# Designing an antibody Fv against a MoaD family protein

The target, a MoaD family protein from a Nitrososphaeria archaeon: MGIRVKLYSRLKEIAGKDEIILNQVPRNVGELIESISRTFGEEFRKAVYQEERLRDNLMILVNGHSIKLLKGIETPLTEDDNVSIDVIDLVEIIGGG

The starting Fv, numbered sequentially along each chain: VH: QVQLQESGPGLVAPSQSLSITCTVSGFSLTSSLINWVRQPPGKGLEWLGMIFSRGGTAYNSALKSRLSISKDNSKSQVFLKMNSLHTDDTARYYCAREVSPGGLYWGQGTTLTVSS VL: DIVLTQSPASLSASVGETVTITCRASGNADGKLAWYQQKQGKSPQLLVYSASKLADGVPSRFSGSGSGTQYSLKINSLQPEDFGSYYCQHFYPDDITFGGGTKLEIK

All structures and binding outcomes here are computed predictions, not measurements.

## Mutant 1

Heavy S53→P, heavy P101→L and light D95→R are evaluated together, and the predicted verdict is neutral. In CDR-H2, P53 replaces serine's hydrogen bonds to target E34 with packing. In CDR-H3, L101 reaches target G41, while light R95 rests against target N23. Gains and losses may cancel, and the starting design remains the incumbent, the best so far.

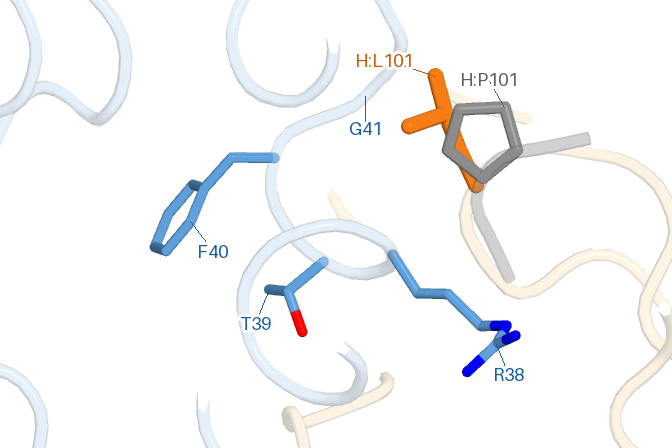
Heavy P101→L near target R38, T39, F40 and G41, with the old side chain gray, the new one orange and target residues blue. Only one of the repeated predictions is pictured each time, with dashes for its possible hydrogen bonds; only those that persist from model to model count as bonds in the text.

## Mutant 2

After light P93→G, the binder is predicted to hold the target more loosely than the incumbent does. This CDR-L3 proline packs against target L22, S35 and T39, and its backbone hydrogen-bonds to target R38. The mutant cannot be placed reliably. Glycine plausibly costs both packing surface and loop rigidity.

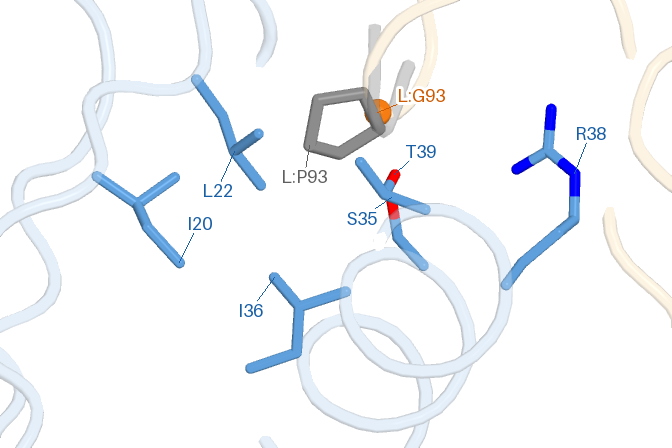
Light P93→G near target L22, S35, R38 and T39.

## Mutant 3

When heavy L33→Y, heavy F52→Y and light D94→Y are modeled, the complex is destabilized. In the incumbent, heavy L33 contacts target R38, heavy F52 lies against target E34 and S35, and light D94 hydrogen-bonds to the backbone of target N23 and Q24. No dependable binding geometry emerges for the mutant, and no single tyrosine can be blamed.

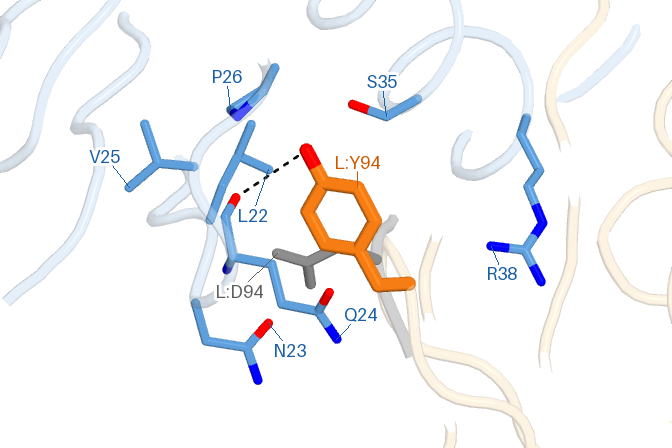
Light D94→Y near target L22, N23 and Q24.

## Mutant 4

For heavy G56→Y, the predicted verdict is neutral. This CDR-H2 glycine makes a backbone hydrogen bond to target E31, whereas tyrosine packs against target P26, E31 and S35. The added surface may only repay the lost bond, and glycine stays.

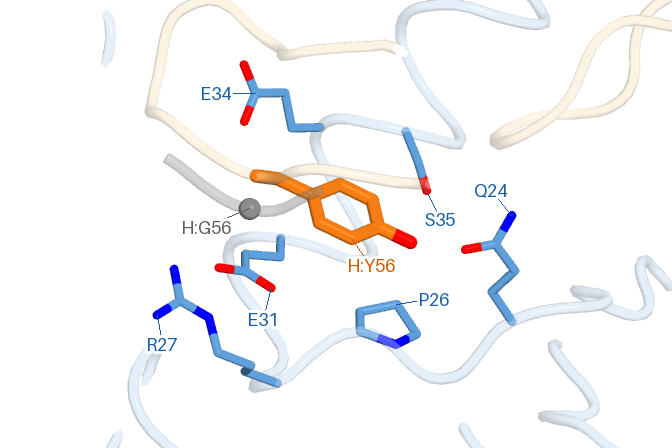
Heavy G56→Y near target P26, E31 and S35.

## Mutant 5

After light I96→E, the binder is expected to hold the target more tightly, and this mutant becomes the incumbent. Isoleucine in CDR-L3 only grazes target R38. Glutamate forms a salt bridge with it, joining the one from heavy E98, so charge pairing is a plausible source of the gain. Light Y92 and P93 also pick up packing against target I21 and I36, respectively.

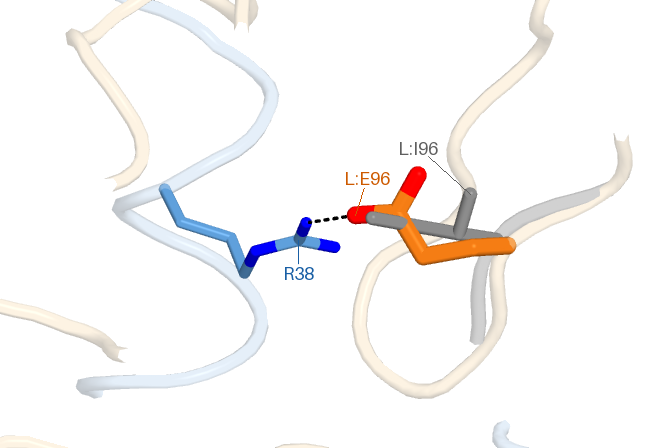
Light I96→E beside target R38.

## Mutant 6

When heavy F52→L is modeled, the complex is stabilized, giving a new incumbent. The CDR-H2 phenylalanine touches target E34, S35 and R38, and leucine keeps the first two. Light P93 trades packing on target S35 for a backbone hydrogen bond. The smaller hydrophobic side chain may let the loops settle better against this helix.

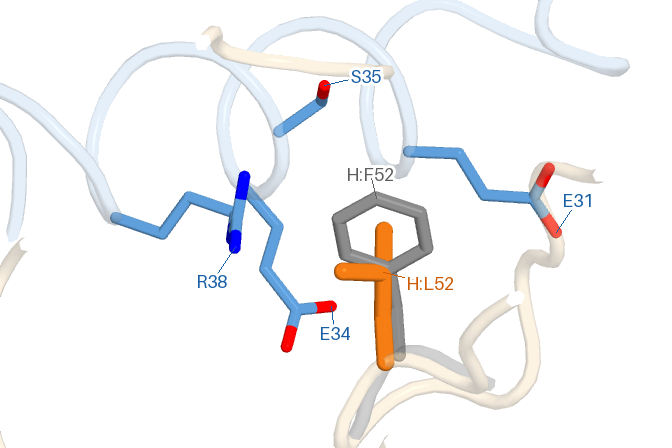
Heavy F52→L near target E34, S35 and R38.

## Mutant 7

Heavy G56→Y is evaluated on the updated incumbent, and the predicted verdict is a loss. Glycine now only brushes target R27 and E31, while tyrosine again covers target P26, E31 and S35. These contacts do not explain the decline, but the contrast with mutant 4 suggests that the surrounding residues matter.

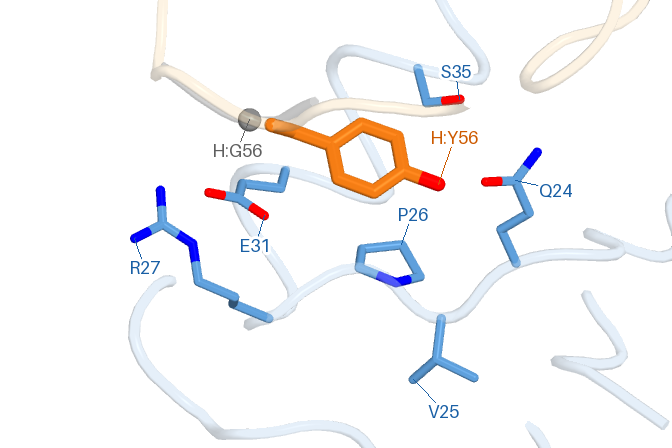
Heavy G56→Y near target P26, R27, E31 and S35.

## Mutant 8

After heavy S53→P, heavy R54→N and light P93→N, the binder is predicted to hold the target far more loosely. In the incumbent, heavy S53 and R54 hydrogen-bond to target E34, and light P93 packs against target L22, I36 and T39. The mutant's placement is uncertain. Two anchoring regions change at once, so their contributions cannot be separated.

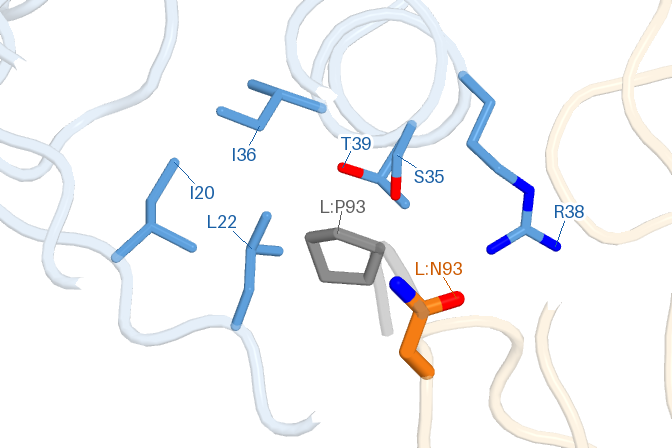
Light P93→N, laid onto the earlier design's pose, near target L22, I36 and T39.

## Mutant 9

When heavy L33→Y is modeled alone, the stability of the complex is essentially unaffected. In CDR-H1, tyrosine keeps leucine's contact with target R38, adds packing on target E34 and hydrogen-bonds to target R45. The site evidently has room for a ring, but the incumbent stands.

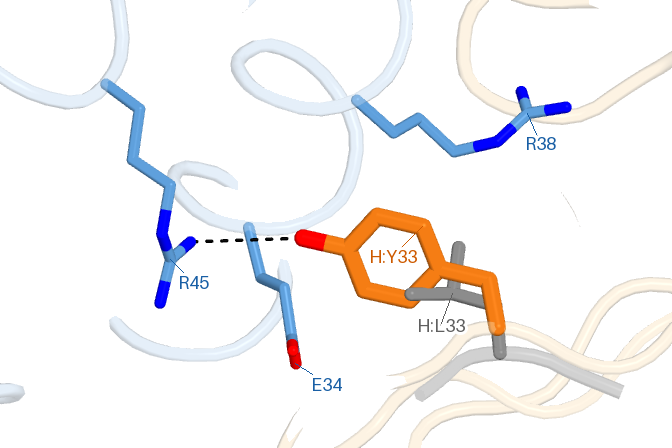
Heavy L33→Y near target E34, R38 and R45.

## Mutant 10

For heavy L52→K, S53→N and Y59→L together, the predicted verdict is a large loss. K52 replaces leucine's packing with a salt bridge to target E31 and a hydrogen bond to target S35. N53 keeps only the backbone hydrogen bond to target E34, and L59 preserves the one to target Q24. Light K32 and P93 also lose contacts. The new charge pair apparently cannot offset these changes, though no substitution is isolated.

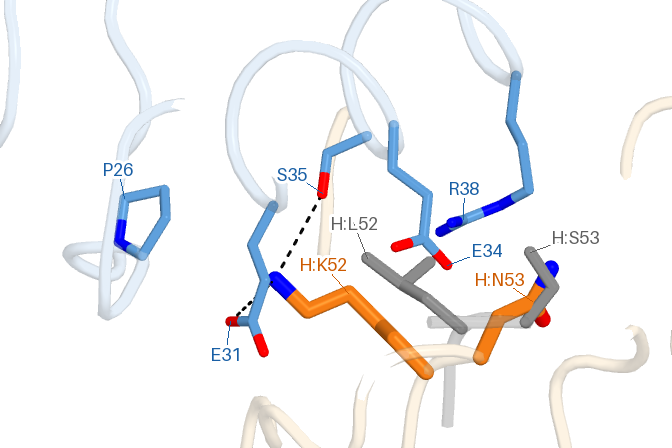
Heavy L52→K and S53→N near target E31, E34 and S35.

## Mutant 11

After heavy G56→S, the binder is expected to hold the target far more loosely than the incumbent does. Serine packs against target E31, which glycine scarcely reaches, so the contacts offer no explanation. One possibility is that the loop favors glycine's backbone freedom, a cost that tyrosine's broad surface can sometimes repay and serine's cannot.

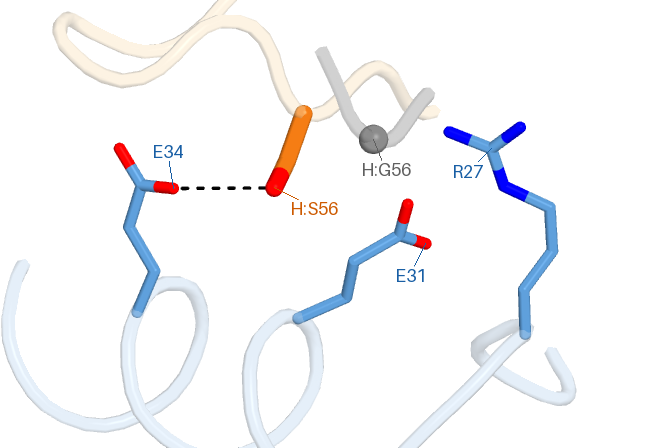
Heavy G56→S near target R27, E31 and E34.

## Mutant 12

When heavy R54→D is modeled, the complex is strongly destabilized. Arginine packs against target E34 and hydrogen-bonds to it through the backbone, whereas the mutant has no reliable bound arrangement. Aspartate shortens the side chain and reverses its charge near target E31, E34 and E52, making repulsion a likely cause.

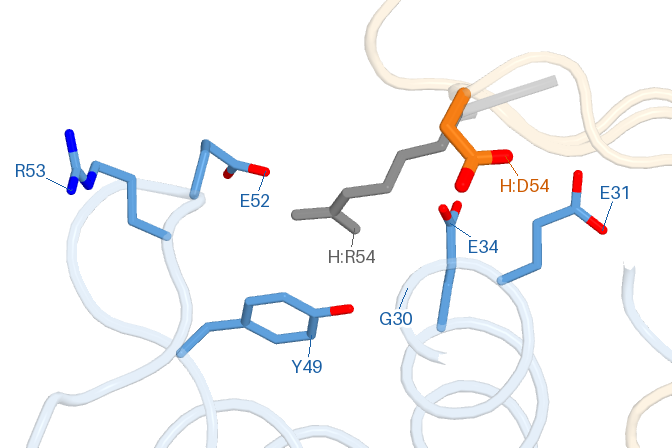
Heavy R54→D near target E31, E34 and E52.

## Mutant 13

Heavy L33→Y, G56→Y and G103→I are evaluated together. The predicted verdict is a gain, and all three enter the incumbent. Y33 adds packing on target E34 to that on R38. Y56 spreads over target Q24, P26, E31 and S35 and now hydrogen-bonds to the Q24 backbone. Position 103, in CDR-H3, makes no lasting target contact before or after.

Neither tyrosine helps alone in earlier mutants. They may cooperate, or I103 may act indirectly through loop shape, so the credit belongs to the combination.

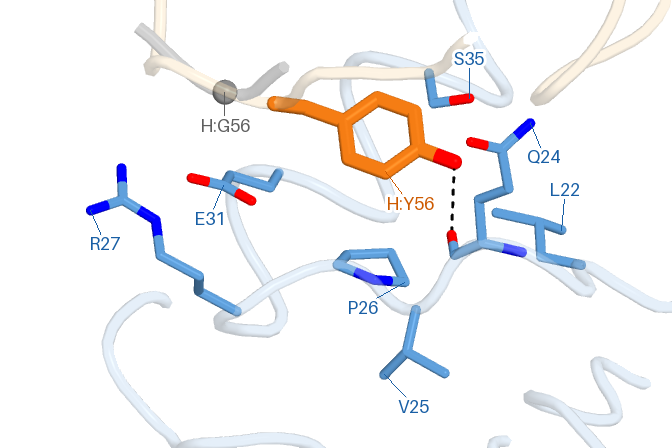
Heavy G56→Y near target Q24, P26, E31 and S35.

## Mutant 14

After heavy Y33→D, the binder is predicted to hold the target far more loosely. Tyrosine's packing on target E34 and R38 gives way to a negative charge close to E34, and heavy Y56 loses its hydrogen bond to target Q24. Since both leucine and tyrosine are tolerated here, the site appears to prefer uncharged bulk.

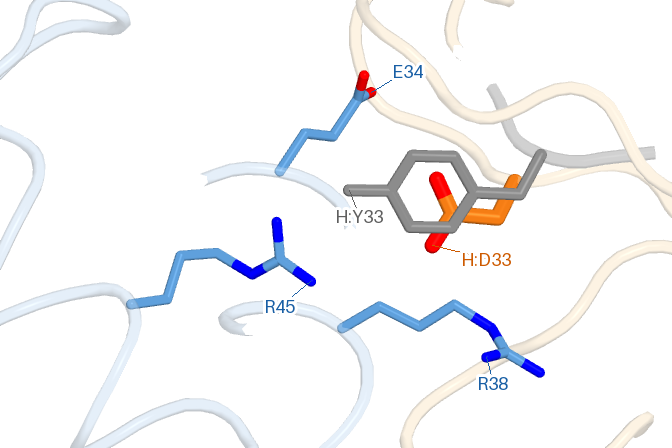
Heavy Y33→D near target E34 and R38.

## Mutant 15

When the reversion light E96→I is modeled, the complex is about as stable as before. The salt bridge to target R38 disappears, leaving only a glancing contact. Glutamate is retained, but its benefit in mutant 5 seems to depend on context. The reshaped heavy-chain surface around target R38 may now compensate.

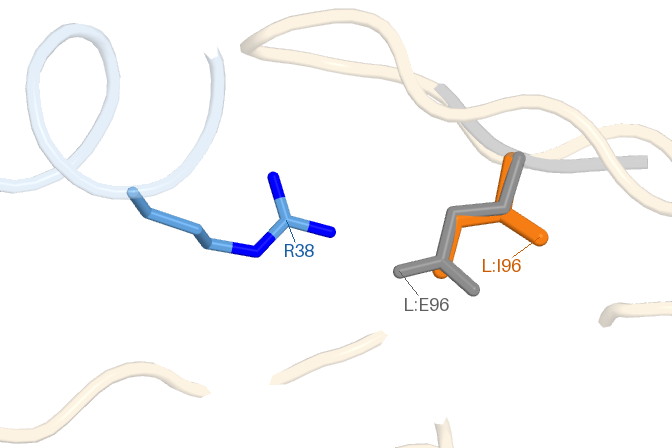
Light E96→I beside target R38.

## Mutant 16

For light Y92→S, the predicted verdict is a gain, and serine joins the incumbent. Both residues hydrogen-bond to target R38 through the CDR-L3 backbone, which needs no aromatic ring. No contact is added, and heavy L52 loses one with target E34, so the contacts leave the improvement unexplained.

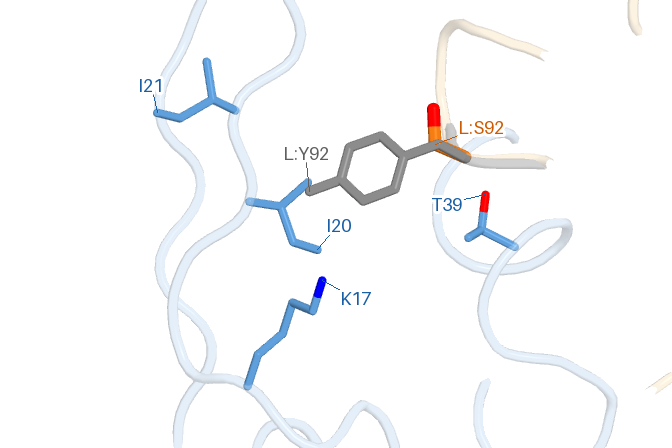
Light Y92→S near target K17, I20, I21 and T39.

## Mutant 17

After light P93→A, the binder is expected to hold the target about as tightly as the incumbent does. Alanine keeps the packing on target L22 and the backbone hydrogen bond to target S35. At target T39 it exchanges packing for a backbone hydrogen bond. Compared with glycine in mutant 2, this suggests that a small nonpolar side chain suffices, although the backgrounds differ. Proline stays.

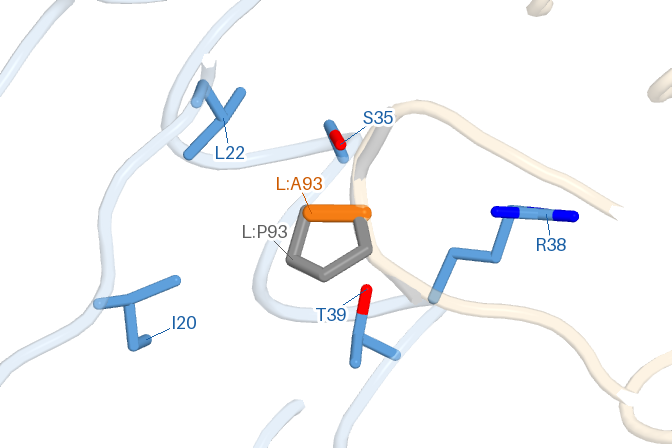
Light P93→A near target L22, S35 and T39.

## The final design

Mutant 16 is the best overall, with far better predicted binding than the start and a confidently modeled interface. It carries heavy L33→Y, F52→L, G56→Y and G103→I, with light Y92→S and I96→E.

Its sequence: VH: QVQLQESGPGLVAPSQSLSITCTVSGFSLTSSYINWVRQPPGKGLEWLGMILSRGYTAYNSALKSRLSISKDNSKSQVFLKMNSLHTDDTARYYCAREVSPGILYWGQGTTLTVSS VL: DIVLTQSPASLSASVGETVTITCRASGNADGKLAWYQQKQGKSPQLLVYSASKLADGVPSRFSGSGSGTQYSLKINSLQPEDFGSYYCQHFSPDDETFGGGTKLEIK

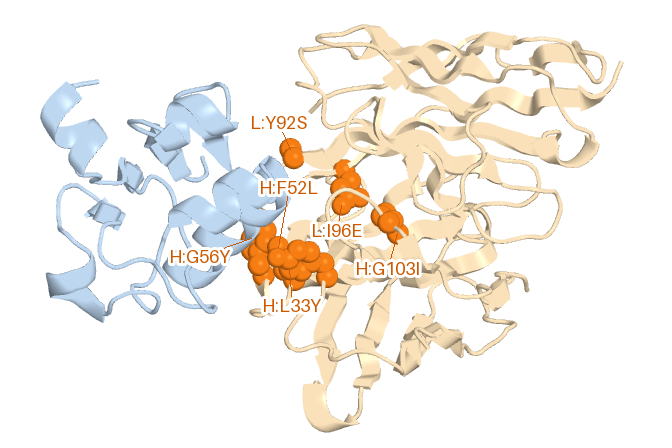
The final complex, with the target pale blue, the binder pale orange and side chains that differ from the start as orange spheres.

## What the target wants

The predictions favor a binder that surrounds R38 on the target helix. Heavy Y33, M50 and L52 supply uncharged packing, light S92 a backbone hydrogen bond, and heavy E98 and light E96 salt bridges, although the latter is dispensable in a late background.

Near target E34, they favor keeping the hydrogen-bonding heavy S53 and positively charged R54, with leucine preferred to phenylalanine at heavy 52. Tyrosine at heavy 56 covers target Q24 and P26, but is favored only in company with heavy Y33 and I103. Light 93 suits proline or alanine against target L22, and light 92 does better with serine than tyrosine. Light D94 and heavy Y59 hydrogen-bond to target Q24, while light K32 rests on target T39 and F40, though none is tested alone.

The predictions disfavor aspartate at heavy 33 or 54, beside the target's acidic patch, as well as serine at heavy 56 and glycine at light 93. Added contacts alone do not guarantee better predicted binding, so each substitution needs judging in the design that will carry it.